# Mutating a minibinder against a PaaI family thioesterase

The target is a PaaI family thioesterase from Euzebya, possibly just one domain of it.

Target sequence: MPTLTMDRAETLLADGFSKWVCELDLRFDAITEEGVVMRMPFDPKLCRAGGIVCGQAFMALADTASVFGMWAVAGDIRACTTVDLSTQMMRPISDADVLATTRVLRLGRSMAFVQVLLTADGDPRPAVNAQVTLALV

Starting binder: GKEPMKPVAQAKTDQEGLFLFFDALDEMKEEAEKVGDISKVVKAEDFEDVNPAVLRNALRLLEKMEPLGFPFVSHVVEQLRKQLQ

Backbone model:
């Protein structure tokens, strides 16, 4: 059974992340032993000119999701810090919730490498590809 | 020692090399804990057969970890810098 339950994940998010990350109102659509699917609800405050969700919101979502994806795979809650975040923004997203689907590429004793794909809800084509490197402290 | 780095030297891509590099570092860290001396386990020459692109990528990541204050990380950074001179 996965150690990361919906209730535990929601508590960790509310208590362990910065206030402005909490203001993104992030939700969990799925938690499994392979990772998480997180949801960033659409909000006009997240948009730049033209109604397009801003890159900063994508980066915050990807970084946050990578930690939960790592915890889901690890089967425990490990302290970590992000040491690298790389994003490739391939398609705009407007007027849609954003889904972040994690894939842990490698989980070692000291480092985790996590891919996070961001999609518009209802569109399976990746809009953002993120690569996150976490130091496990 | 060089033994943990042999799979890294054989990697087919830089990304594979980077993942294997940190696997090898995990093994070296465990050995350093058994021996009780980081400098006896990790030396610059241990990396001499690894693709420099992999070493530079690993160094970049490890340098971001240096403020966390782990002696093992600081030592590895020092040895990678020597190897890449």
């Amino acid at each position: 059974m996965p150690t990361l339950t919906m209730d535990r994940a929601e508590t960790l998010l509310a208590d362990g992340f910065s206030k402005w990350v909490c203001e993104l109102d992030l939700r969990f659509d799925a938690i499994t032993e392979e990772g998480v699917v997180m949801r960033m609800p659409f909000d006009p405050k997240l948009c730049r000119a033209g109604g397009i969700v801003c890159g900063q919101a994508f980066m915050a979502l990807a970084d946050t999701a990578s930690v939960f994806g790592m915890w889901a795979v690890a089967g425990d809650i490990r302290a970590c810090t992000t040491v690298d975040l790389s994003t490739q923004m391939m398609r705009p997203i407007s007027d849609a919730d954003v889904l972040a689907t994690t894939r842990v590429l490698r989980l070692g004793r000291s480092m985790a490498f996590v891919q996070v794909l961001l999609t518009a809800d209802g569109d399976p084509r990746p809009a953002v590809n993120a690569q996150v490197t976490l130091a496990l402290v | 020692g060089k033994e943990p780095m042999k799979p890294v030297a054989q990697a087919k891509t830089d990304q594979e090399g980077l993942f294997l590099f940190f696997d090898a570092l995990d093994e070296m860290k465990e050995e350093a804990e058994k021996v009780g001396d980081i400098s006896k386990v990790v030396k610059a020459e241990d990396f001499e057969d690894v693709n420099p692109a992999v070493l530079r990528n690993a160094l970049r990541l490890l340098e971001k970890m240096e403020p966390l204050g782990f002696p093992f990380v600081s030592h590895v950074v020092e040895q990678l810098r020597k190897q890449l001179q």

All structures here are predicted, and every verdict on binding is computed from them rather than measured.

## Candidate 1

What does F19→D + R60→H do to the starting binder?

The predicted effect is strongly negative. Binder F19 originally rests against target L105, R106 and F113, while binder R60 forms a salt bridge with target D84. The candidate has no reliable placement, but a charge on a largely hydrophobic patch and the loss of an ion pair could both be costly. The starting design remains the current lead.

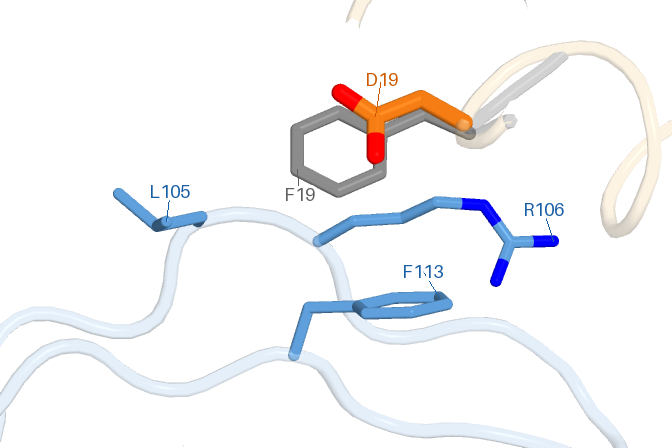
F19→D, laid onto the earlier pose, near target L105, R106 and F113, with the old side chain gray, the new one orange and target residues blue. These views use one predicted model apiece and draw its polar contacts as dashes; the text counts only contacts that most of the models share.

## Candidate 2

How does the binder fare with D26→Y + K64→I?

It scores far below the current lead and is dropped. Binder D26 hydrogen-bonds to target R109 and S110. Binder K64 reaches the backbone of target V83 and pairs with target D84. The new binding mode is uncertain, though tyrosine is bulky for a close loop contact and isoleucine cannot supply lysine's polar bonds.

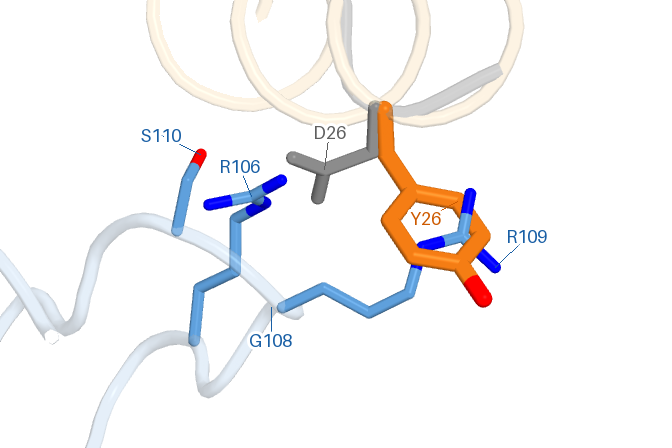
D26→Y, overlaid on the earlier pose, beside target R106, G108, R109 and S110.

## Candidate 3

What follows from F22→V + K29→E?

The modelled interface improves, making this the current lead. Binder V22 still touches target M111 and F113, and binder L18 now meets F113 too. Where K29 had no lasting contact, E29 forms a salt bridge with target R109, as does binder E33. Binder D26 gives up some hydrogen bonding to the target loop. Better charge matching and a closer fit may both contribute.

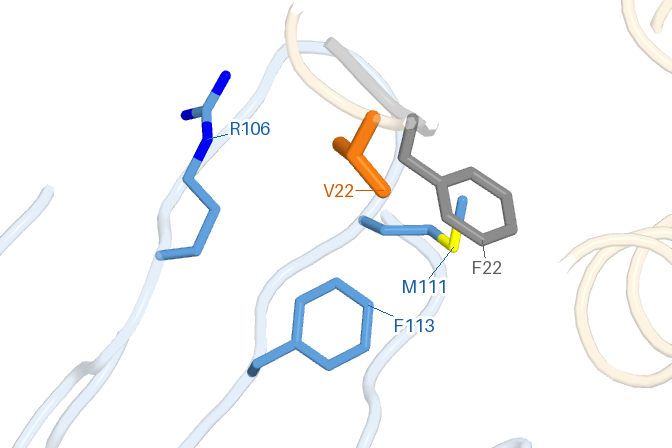
F22→V among target R106, M111 and F113.

## Candidate 4

What happens with E29→R + E30→Y?

The pair is predicted to be highly damaging and is discarded. In the current lead, binder E29 pairs with target R109, which binder E30 only grazes. No dependable complex emerges, plausibly because two acids disappear and a positive charge arrives beside that arginine.

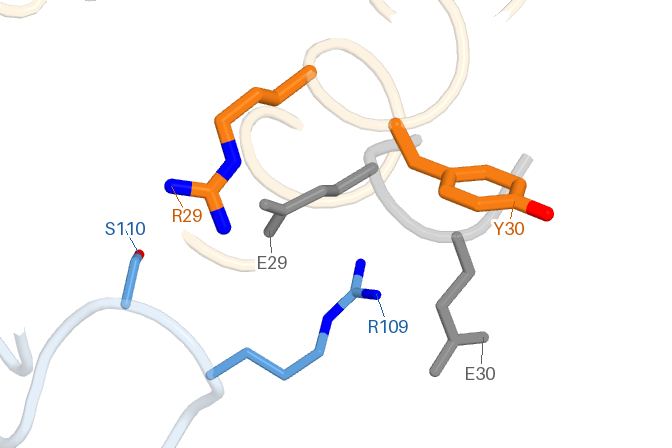
E29→R + E30→Y by target R109 and S110.

## Candidate 5

And if the combination is E29→R + K64→I?

This scores far below the current lead, which stays. The mutations remove the binder groups that form salt bridges with target R109 and D84, and the model cannot place the candidate with confidence. Each mutation has appeared in another poor candidate, but neither has been tested alone.

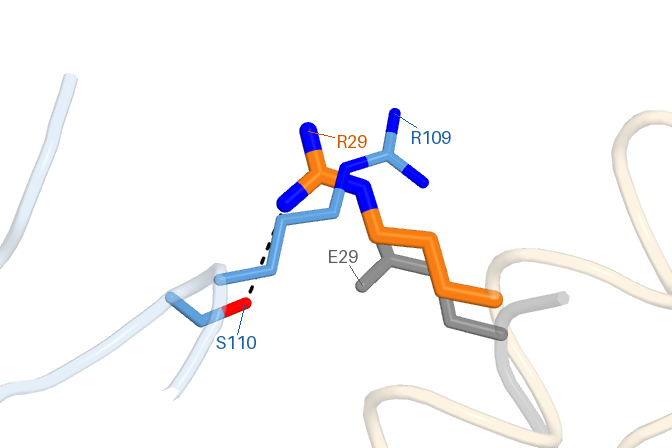
E29→R next to target R109 and S110.

## Candidate 6

How does D23→K + D26→G affect the prediction?

The effect is sharply negative, so neither mutation is kept. Binder D23 pairs with target R106, and binder D26 hydrogen-bonds to the backbone of target R109. The resulting arrangement is unresolved. Lysine would probably repel R106, while glycine removes the bonding side chain and may loosen helix 2.

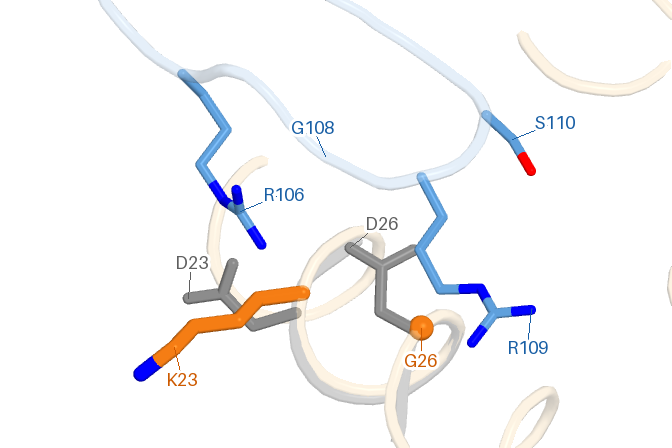
D23→K + D26→G, superposed on the earlier pose, with target R106, G108, R109 and S110.

## Candidate 7

What is the result of L61→F + K64→M in the binder's helix 4?

The modelled interface deteriorates badly, and the current lead stands. F61 touches the same target residues as leucine: D84, F113 and T133. M64 stays against target V83 and D84 but loses the hydrogen bond and salt bridge, a likely cost. Binder V22 also trades target F113 for R106, perhaps because the larger ring crowds the site.

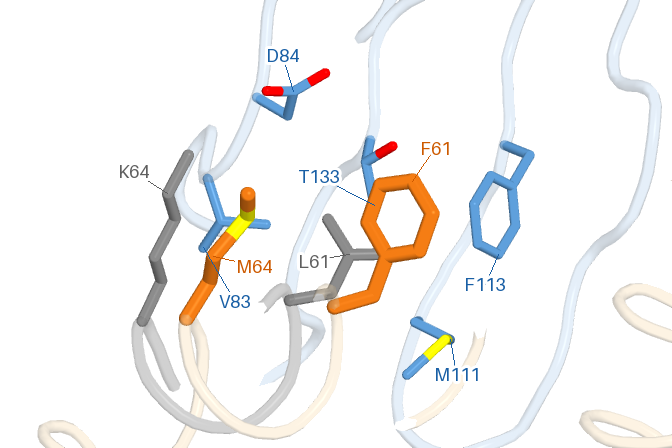
L61→F + K64→M facing target V83, D84, M111, F113 and T133.

## Candidate 8

Where does F19→T + V22→F + L62→I leave the binder?

It scores far below the current lead and is set aside. Binder F19, V22 and L62 together cover target L105, M111 and F113. With no trustworthy model of the new complex, the cause is unclear, though small, polar threonine would likely cover its patch poorly.

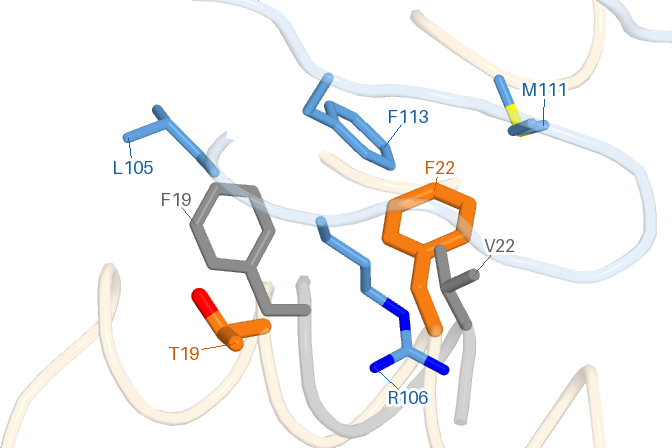
F19→T + V22→F near target L105, R106, M111 and F113.

## Candidate 9

What comes of E29→D + L68→I + F70→E?

The predicted effect is negative, and the mutations are left behind. Binder D29 keeps the salt bridge to target R109 but no longer lies against it. Binder L68 met target T81 and V137, whereas I68 only brushes T81 and A135. Binder E70 loses phenylalanine's contact with V137. The reduced packing apparently outweighs a regained hydrogen bond from binder D26 to target S110.

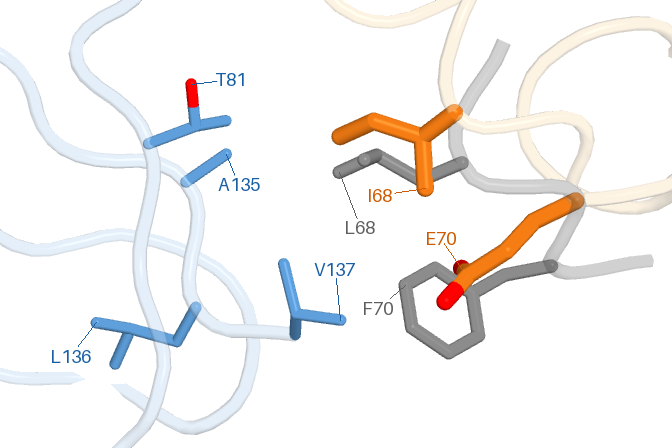
L68→I + F70→E around target T81, A135, L136 and V137.

## Candidate 10

How does K6→E + F19→L compare with the current lead?

It scores above it and takes its place. Binder position 6 has no persistent target contact before or after. L19 retains target L105 and F113 and adds packing and a backbone hydrogen bond with target R106, which binder V22 now touches too. Leucine may let helix 2 settle more snugly, although an indirect benefit from E6 remains possible.

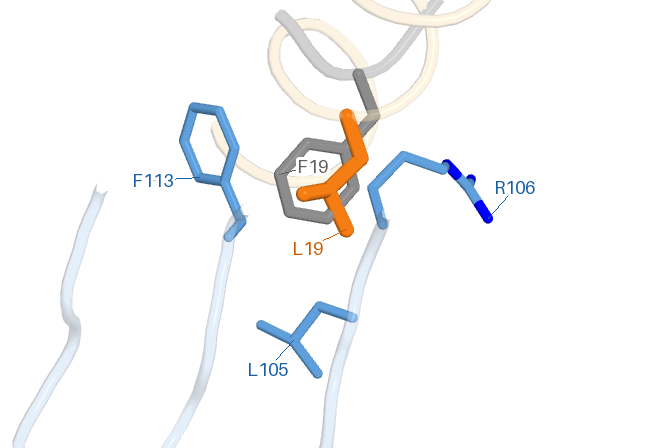
F19→L against target L105, R106 and F113.

## Candidate 11

What does M5→L + L61→I change?

The modelled interface deteriorates, so the current lead holds. Binder position 5 stays clear of the target. Of leucine's target partners D84, F113 and T133, I61 keeps only F113. Binder L62 gains target M111, but binder L68 loses target V137. Isoleucine branches nearer the backbone, which probably suits this site less well.

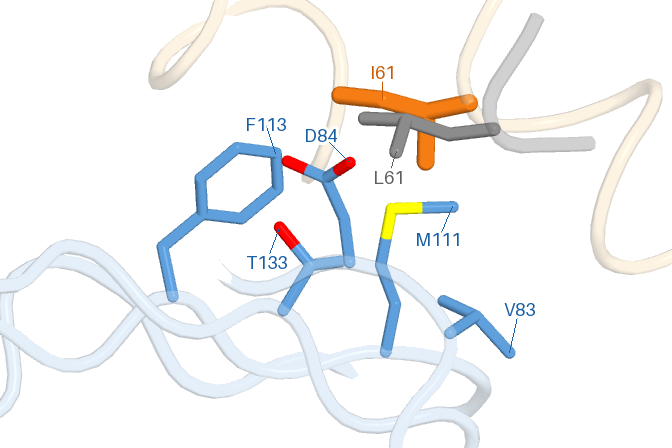
L61→I opposite target V83, D84, M111, F113 and T133.

## Candidate 12

What is the effect of L61→A + L68→A?

It is predicted to be severely damaging, and both leucines stay. Binder A61 merely skims target V83, M111 and T133, while binder A68 loses target V137. The salt bridge from binder R60 to target D84 also goes. Alanine seems too short to hold helix 4 against the target's strands.

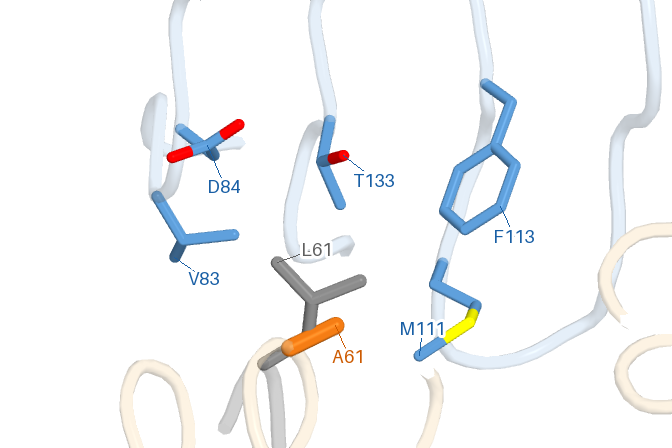
L61→A with target V83, D84, M111, F113 and T133.

## Candidate 13

What does the binder make of G1→S + N57→Q + V73→I?

The set is predicted to be advantageous and becomes the current lead. Binder positions 1 and 57 have no stable target contact either way, and I73 gains only a faint touch on target S110. These contacts do not explain the gain, which might arise within the binder's own fold.

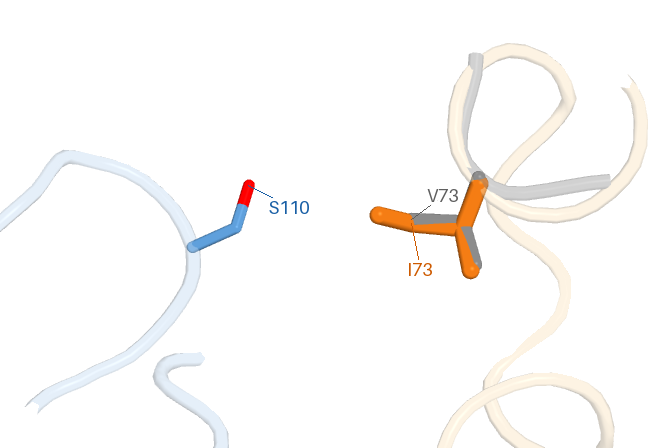
V73→I near target S110.

## Candidate 14

How does L20→D + E29→R + E30→D turn out?

The modelled interface deteriorates steeply, and the candidate is dropped. Binder D20, like leucine, hardly reaches target R106, and binder D30 preserves a salt bridge with target R109. Binder R29 hydrogen-bonds to target S110 but puts a positive charge beside R109. Repulsion there may help explain why binder L19 loses target L105 and binder V22 loses target R106 and M111.

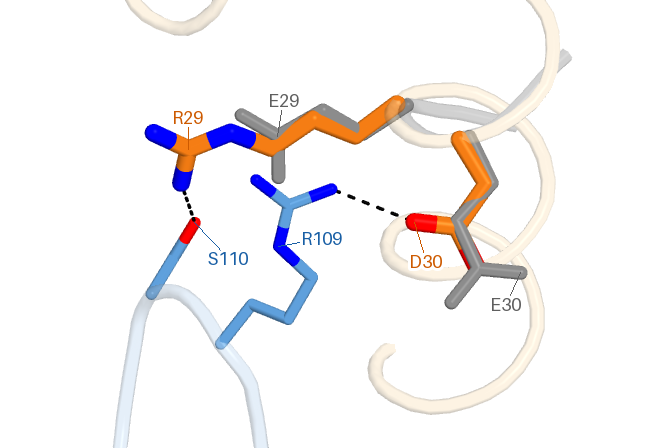
E29→R + E30→D beside target R109 and S110.

## Candidate 15

What about L19→D + V22→F + L61→I?

The predicted effect is heavily negative, leaving the current lead in place. All three original binder residues converge on target F113. No convincing binding mode is found, so the blame cannot be divided, but aspartate is again a chemically poor match for target L105 and F113.

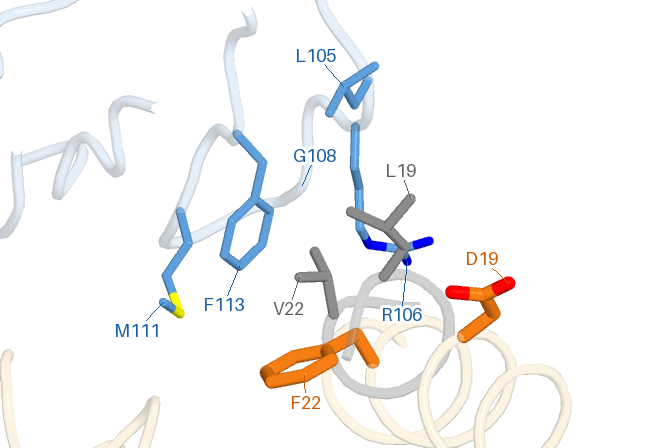
L19→D + V22→F by target L105, R106, G108, M111 and F113.

## Candidate 16

How does V35→N + V50→I score?

It scores below the current lead and is not retained. Neither binder position holds a target contact before or after. Elsewhere, binder M65 gains target M111 and binder V22 loses target R106. The contacts offer no clear explanation, though asparagine's low helix propensity could matter in helix 2.

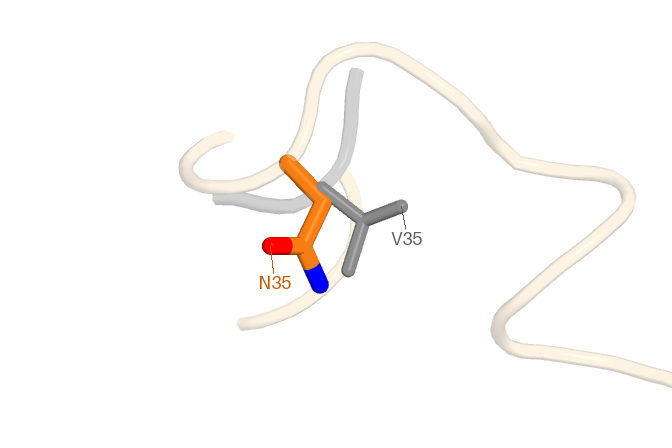
V35→N, with no target residue close enough to be drawn.

## Candidate 17

What results from L19→Q + D23→S + E33→D?

The trio is predicted to be very damaging and is rejected. In the current lead, binder L19 covers target L105, R106 and F113, while binder D23 and E33 pair with target R106 and R109, respectively. The new placement is unreliable. Added polarity at 19, lost charge at 23 and shorter reach at 33 could all contribute.

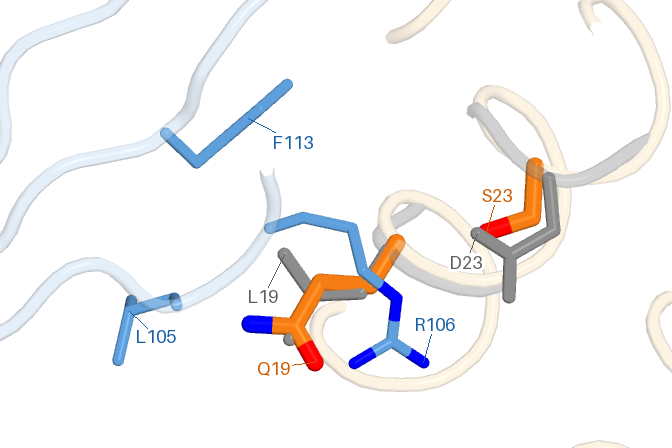
L19→Q + D23→S, laid over the earlier pose, near target L105, R106 and F113.

## Candidate 18

What does E33→K + L61→I do?

The modelled interface deteriorates, and the current lead is unchanged. Binder K33 replaces a salt bridge with a like charge near target R109, and binder E29 loses its own bridge there. Binder I61 again keeps only target F113. Both repulsion and reduced packing are plausible causes.

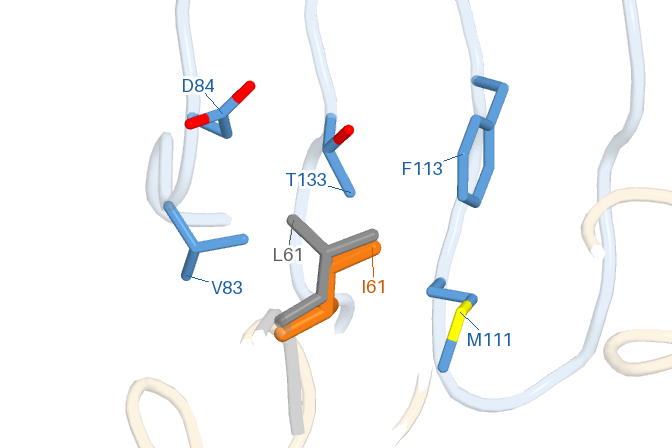
L61→I across from target V83, D84, M111, F113 and T133.

## What the target asks of a binder

Candidate 13 is the best overall, scoring far above the start with a confidently predicted interface. It carries G1→S + K6→E + F19→L + F22→V + K29→E + N57→Q + V73→I.

Final binder: SKEPMEPVAQAKTDQEGLLLFVDALDEMEEEAEKVGDISKVVKAEDFEDVNPAVLRQALRLLEKMEPLGFPFISHVVEQLRKQLQ

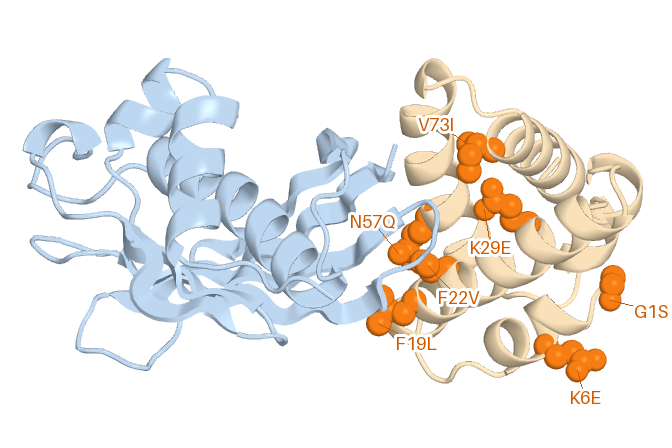
The final complex, with the target pale blue, the binder pale orange and side chains that differ from the start as orange spheres.

Because mutations always came in groups, individual preferences are inferences. On helix 2, the predictions favor compact hydrophobic side chains, binder L18, L19 and V22, over the target patch formed by L105, M111 and F113. They also favor acids facing the target's arginines: binder D23 for R106, and E29, E30 and E33 for R109, whose backbone bonds to binder D26.

On helix 4, they favor binder L61 against target D84, F113 and T133, and binder K64 for its polar bonds to target V83 and D84. Hydrophobic binder M65, L68 and the following loop's F70 extend the coverage to target T81, A135 and V137.

The predictions argue against polar or charged side chains at binder position 19, positive charges facing target R106 or R109, isoleucine, alanine or phenylalanine at binder position 61, and a nonpolar replacement for binder K64.